Mutating an antibody against a DUF5675 domain-containing protein

A phenylalanine on a short helix of the target, a DUF5675 domain-containing protein, meets both the heavy and light chains of an antibody Fv. Other aromatic residues, polar amides and several arginines share the site.

Target sequence: MKTVQIYRTWHDKSEPTSKQTLGFMTVQDEFGRPLFAGICMERGWVDNKKMVSCIPVGLYEIRLEKSPRFNRLLWEVYGVENRSECKFHAANYWFQLNGCIAPGQLLKDINKDGYYDVTNSRNTLNNFHAAMGNDTRAILHISNK

Starting antibody: VH: QVQLQESGPGLVKPSETLSLTCTVSGFSVSDSDWHWVRQAPGKGLEWLGVIYISGSTNYNTPFTSRLTISVDTSKNQFSLKLSSVTAADTAVYYCARSVDMALEHWGQGTLVTVSS VL: EIVLTQSPDFQSVTPKEKVTITCRASQSVEDNLHWYQQKPDQSPKLLIKHASESLSGIPSRFSGSGSGTDFTLTINSLEAEDAATYYCQQDPGYVWTFGQGTKLEIK

A model of the two together, with the target as the first chain:
Amino acid sequence: MKTVQIYRTWHDKSEPTSKQTLGFMTVQDEFGRPLFAGICMERGWVDNKKMVSCIPVGLYEIRLEKSPRFNRLLWEVYGVENRSECKFHAANYWFQLNGCIAPGQLLKDINKDGYYDVTNSRNTLNNFHAAMGNDTRAILHISNK
Amino acid sequence: QVQLQESGPGLVKPSETLSLTCTVSGFSVSDSDWHWVRQAPGKGLEWLGVIYISGSTNYNTPFTSRLTISVDTSKNQFSLKLSSVTAADTAVYYCARSVDMALEHWGQGTLVTVSS
Amino acid sequence: EIVLTQSPDFQSVTPKEKVTITCRASQSVEDNLHWYQQKPDQSPKLLIKHASESLSGIPSRFSGSGSGTDFTLTINSLEAEDAATYYCQQDPGYVWTFGQGTKLEIK
């Protein structure tokens, strides 16, 4: 199976609630060859709280599933304790997420709110899907760096 | 099939609060991003704001102090409240659903007139 | 705020002709520009998403192109039913905006 790696490299420490987590995202084939690299944005860590937190670090299975919200196939994270509907989807801003993962090309503070946003999220998501090829299952590893 | 229907008073007095509800059928209101758009008579479309699936809202700049968008999951509805209205707020009001940031589904629109 | 400027504001057109409507953004929106048709007394209807993506149920005579700041909606063989007002809309700005509209009428 292909492996998707997320390396969380920056964690917002805003009070009372952490807003965002920023990181890098890669895809490797079963032989360790690189197929994709990008940046990613998630919600901040708030104790895995539904609708406000990114998901815990660890190993997950991901599967390609139809998303009614986006009316397309999206990669969904399985086996997250007390969570559902955690997906990779396009978004530019942290507040458009509720526990999902937004890939992107560059970091930029587009709306001048003091938080980085991601650019080109939809095209980067499409490149991620292309790197996954015809696979419908993969391994996701989320770690802090 | 996703269907949206606006409802609310067609006449509102100046300085009062305009209140509209959008009833959603064929889709759960908790699973999408929802918008309000208006159109003054003879004019173009004006985006008012959005409530994201996360519950966060984003409002067009002129409305940040007067506009509230909220969701009622028990009734499968979302709503608009616009306070301190004037004649300039007379318009057809549309509710809409975005899919991947495009407004794919629209209500039929409801005319709201602000008049004494 | 990203301002979208459409051209022309109004055009009187003959059936079966090719019609081109433009939308210029005040800053790059990448491909995140969408086109809507609004017939008299009706709700807007999505025609093209993400600059050039076709939609099920939209006649093939409608096509979109462009990226960055300059976008075009093309109607390759105008039908009488295409008399409407057309709007572009962007999403990557913090505030979503529409163009001012382009009204097409049949000669």

All structures and mutational effects described here come from computation, and none is measured in the laboratory. Numbering runs sequentially along each chain. Antibody residues are marked heavy or light, and unmarked residues, such as that phenylalanine, F95, belong to the target. Each mutant is compared with the baseline, the best design up to that point.

The mutation heavy S56N replaces a CDR-H2 serine that grazes R43 and F95. Predicted binding is essentially unchanged, and the serine stays. The asparagine rests against F95, but this added contact seems to be worth little.

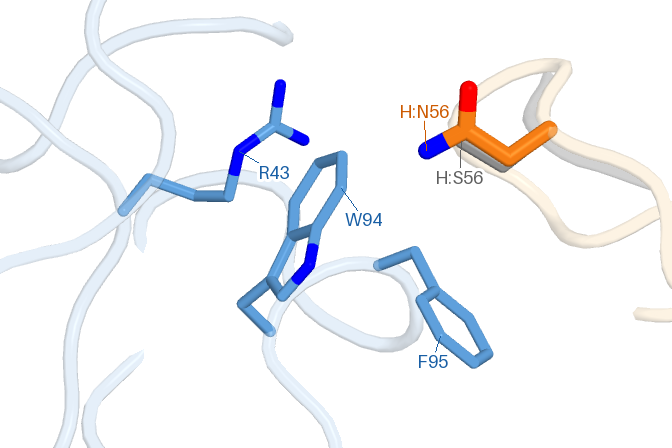
Heavy S56N near R43, W94 and F95, with the old side chain gray, the new one orange and target residues blue. Only one of the repeated predictions is pictured each time, with dashes for its possible hydrogen bonds; the discussion ignores those that don't recur across predictions.

In CDR-L3, light G93V adds a branched side chain to a glycine that only brushes Y93. This mutant is expected to be a weaker binder and is set aside. The valine backbone forms a hydrogen bond to Y93, but neighboring light Y94 loses its packing on F95, perhaps because the loop shifts to accommodate the branch.

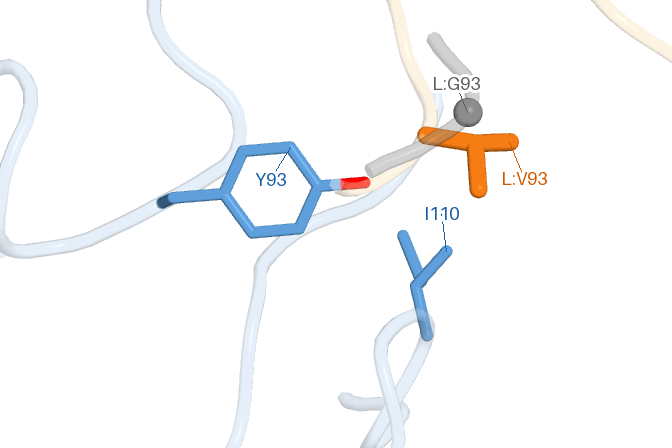
Light G93V beside Y93 and I110.

Heavy D100, in CDR-H3, makes glancing contact with F70, A90 and R122. Exchanging it for an aromatic residue, heavy D100F, is predicted to diminish binding greatly, and the aspartate is kept. The mutant cannot be placed reliably on the target, so no contacts explain the loss. The ring may be too bulky, or the negative charge near R122 may matter.

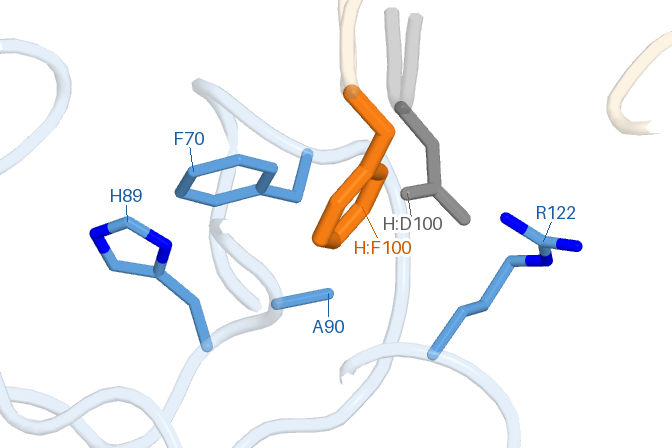
Heavy D100F among F70, H89, A90 and R122.

A double mutant combines heavy D31L, at a CDR-H1 aspartate just within reach of R69, with light G93D, at the glycine beside Y93. Predicted binding stays about level, and neither mutation is retained. The leucine skims M51 and R69, while the new aspartate finds no consistent partner. Heavy I53 gains packing on Q96 and N98, and heavy S54 on F95, but light E30 loses its packing and hydrogen bond with N120. These changes may cancel.

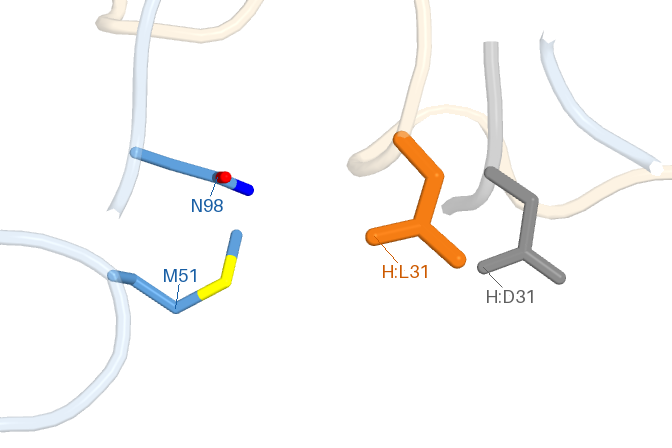
Heavy D31L with M51 and N98.

Heavy S56Y and heavy D100K together alter the serine near R43 and F95 and the aspartate near F70, A90 and R122. The pair is predicted to impair binding severely and is discarded. No dependable model of the complex emerges, and the two effects cannot be separated. Still, both mutants lacking this aspartate fare badly, and a lysine could repel R122.

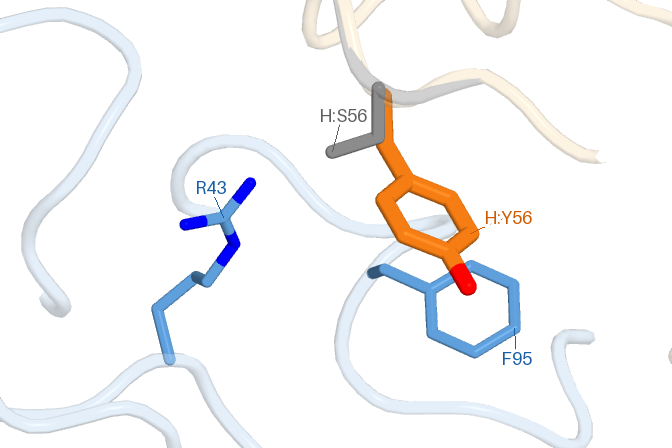
Heavy S56Y near R43 and F95, with the mutant superimposed on the baseline pose.

Heavy V99Y enlarges a CDR-H3 valine that lies against F70. Predicted binding is reduced, so the valine remains. The tyrosine touches R69, F70 and N71 and hydrogen-bonds to N71, so the contacts alone do not account for the result. Fitting the larger ring may carry a cost that outweighs them.

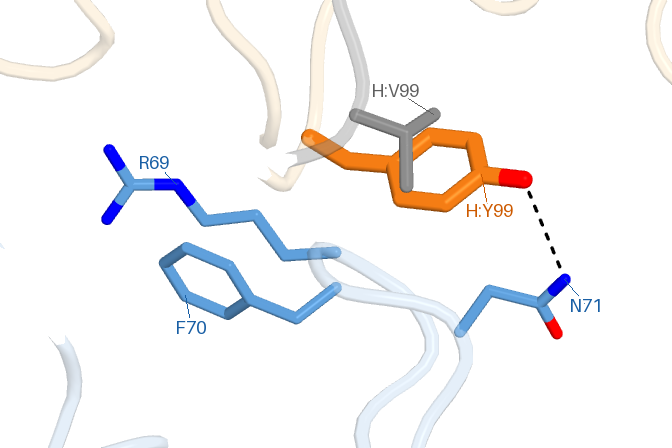
Heavy V99Y alongside R69, F70 and N71.

Light P92 in CDR-L3 contacts Y93 through a backbone hydrogen bond. The mutation light P92Y is predicted to boost binding, and this mutant becomes the baseline. The tyrosine preserves the bond and adds packing against I110. Across the interface, heavy Y52 gains a hydrogen bond to Q96, heavy N58 meets F95, and heavy D100 settles against F70. The ring probably covers a nonpolar surface beyond the reach of proline, and may also help seat the heavy chain.

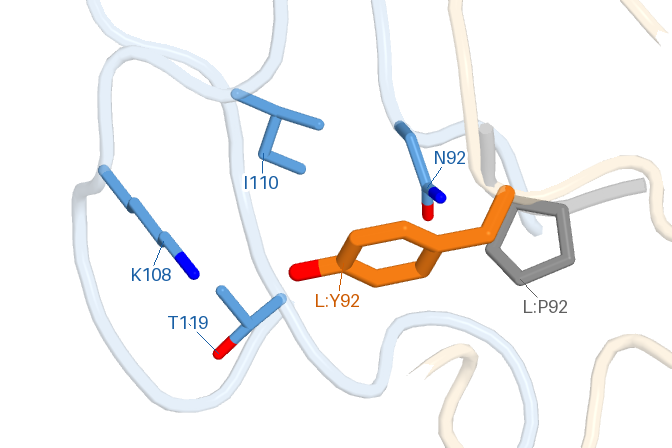
Light P92Y with N92, K108, I110 and T119.

On this background, light Y94Q replaces a CDR-L3 tyrosine that contacts F95 and N111 while its backbone bonds to Y93. Predicted binding is improved, and the mutation is carried forward. Glutamine keeps the backbone bond and the F95 contact, and forms a hydrogen bond to N111. A flexible amide, able to donate and accept hydrogen bonds, plausibly suits this asparagine better than a large ring does.

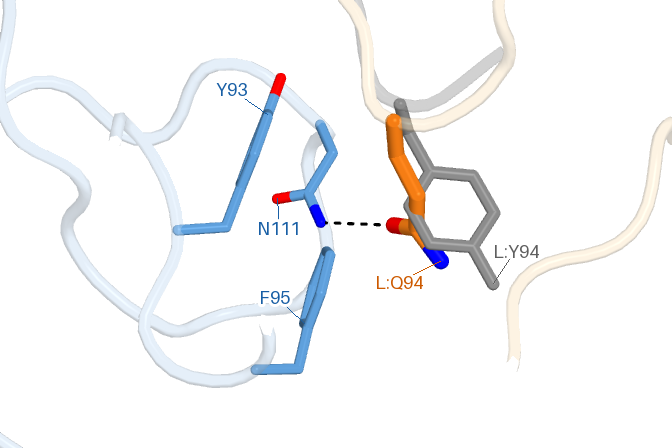
Light Y94Q next to Y93, F95 and N111.

Heavy S56I changes the serine at the fringe of R43 and F95, while heavy M101F changes a CDR-H3 methionine resting on Q96. Together they are predicted to stabilize the complex, and both join the baseline. The isoleucine lies against W94 and F95, and the phenylalanine reaches A90 and A91 as well as Q96, although heavy S54 loses contact with N98. Broader nonpolar packing is a likely explanation, but neither mutation is tested alone.

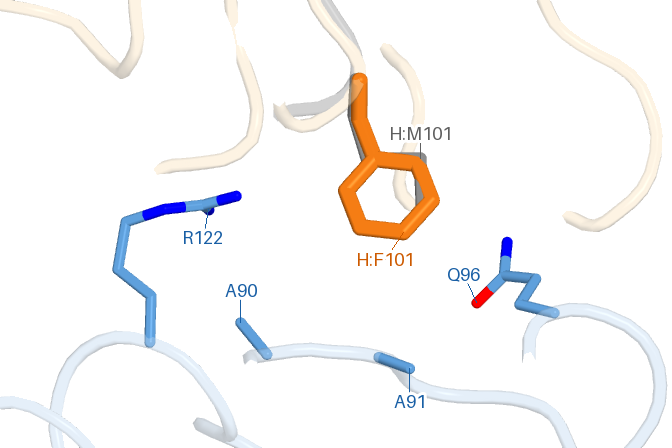
Heavy M101F among A90, A91, Q96 and R122.

Light D91Q removes the charge from a CDR-L3 residue with no regular target contact. Little change in binding is predicted, and the baseline stands. The glutamine just reaches N92, and light N32 gains a hydrogen bond to that residue. Possibly offsetting this, heavy S54 loses its bond to the F95 backbone and light Q94 its packing against N111.

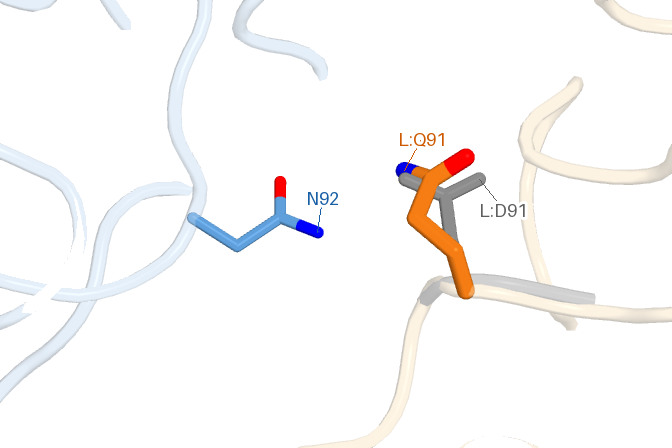
Light D91Q beside N92.

Heavy I56N and light Q94K jointly replace the isoleucine on W94 and F95 and the glutamine that engages Y93, F95 and N111. The result is expected to be a weaker binder and is not kept. Both new residues still touch F95, but their predecessors' contacts with W94, Y93 and N111 disappear. The lost light-chain hydrogen bonds are a plausible cause, though the paired mutations leave this open.

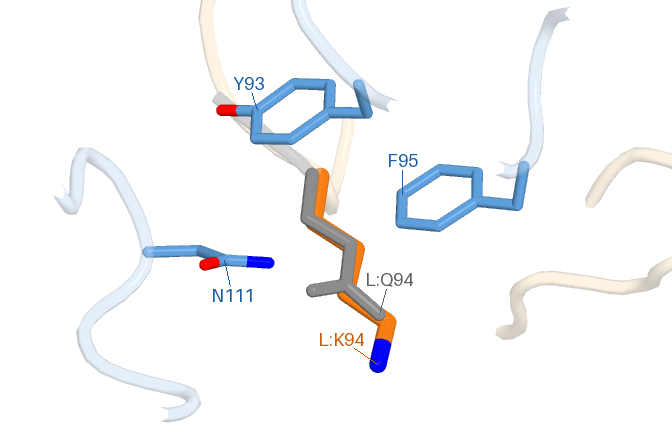
Light Q94K with Y93, F95 and N111.

Heavy I56D puts a negative charge in place of the same isoleucine on W94 and F95. Predicted binding is about the same, so isoleucine stays. The aspartate gives up W94, retains F95 and forms a salt bridge with R43. Heavy S54 also bonds to R43, and heavy F101 reaches F70. Because this position borders both aromatic rings and an arginine, charge pairing can apparently substitute for nonpolar packing.

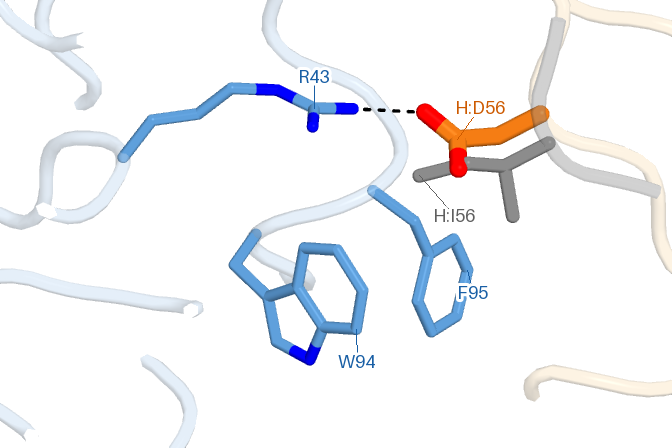
Heavy I56D near R43, W94 and F95.

Heavy N58F introduces a ring where a CDR-H2 asparagine leans on F95. The mutation leaves predicted binding largely unaltered and is not adopted. The phenylalanine also contacts F95, while the hydrogen bond from heavy S54 to the F95 backbone is lost, which may offset any benefit of pairing two rings.

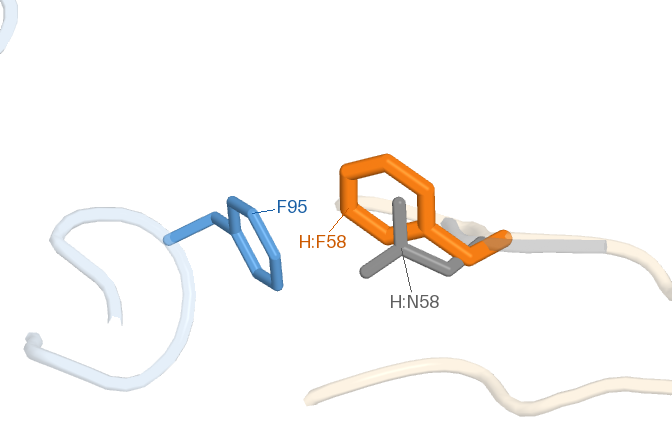
Heavy N58F beside F95.

Light Y92P restores the original proline in place of the tyrosine that covers I110 and bonds through its backbone to Y93. The reversion is predicted to destabilize the complex greatly, and tyrosine is retained. The backbone bond survives, but the I110 contact vanishes, along with the heavy Y52 bond to Q96 and the packing of heavy N58 on F95 and light E30 on T119. Both heavy-chain contacts first appear with the tyrosine, supporting the inference that it helps position both chains.

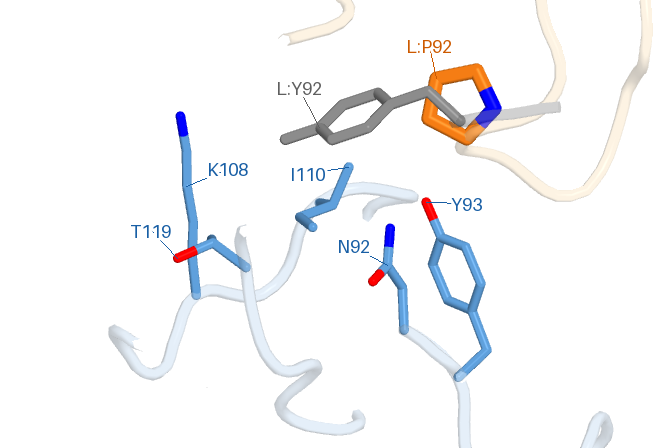
Light Y92P with N92, Y93, K108, I110 and T119.

The best design overall carries heavy S56I, heavy M101F, light P92Y and light Y94Q. It is expected to be a much stronger binder than the starting antibody, and its interface is modelled with confidence.

Final antibody: VH: QVQLQESGPGLVKPSETLSLTCTVSGFSVSDSDWHWVRQAPGKGLEWLGVIYISGITNYNTPFTSRLTISVDTSKNQFSLKLSSVTAADTAVYYCARSVDFALEHWGQGTLVTVSS VL: EIVLTQSPDFQSVTPKEKVTITCRASQSVEDNLHWYQQKPDQSPKLLIKHASESLSGIPSRFSGSGSGTDFTLTINSLEAEDAATYYCQQDYGQVWTFGQGTKLEIK

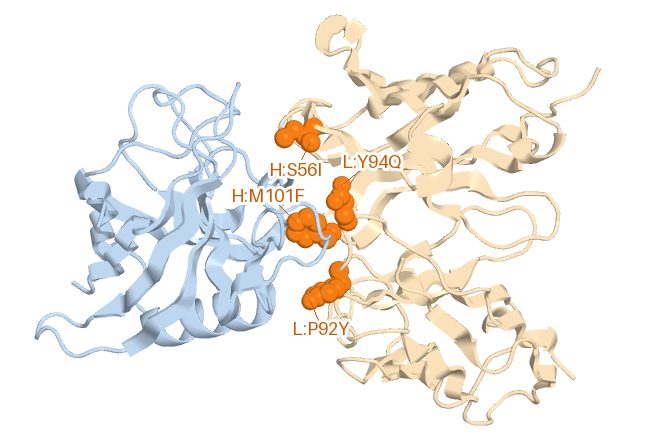
The final complex, with the target pale blue, the antibody pale orange and side chains that differ from the start as orange spheres.

For this target, the predictions favor a binder that surrounds F95 and engages its neighbors with both chains. The clearest preference is for tyrosine at light 92, against I110, with a hydrogen-bonding glutamine at light 94 facing N111. Phenylalanine at heavy 101, over A90, A91 and Q96, is favored in combination with isoleucine at heavy 56, where an aspartate paired with R43 serves about equally well. Heavy Y52 and heavy S54 supply hydrogen bonds to Q96 and the F95 backbone. Acidic side chains meet the arginines in the final model, heavy D33 at R69, and heavy D100 and light D31 at R122.

The predictions argue against proline at light 92, valine at light 93, tyrosine in place of the compact heavy V99, and phenylalanine in place of heavy D100. Lysine at heavy 100 or light 94 is also suspect, although each appears only in a double mutant. Added contacts look most useful when the existing packing and hydrogen bonds around F95 remain intact.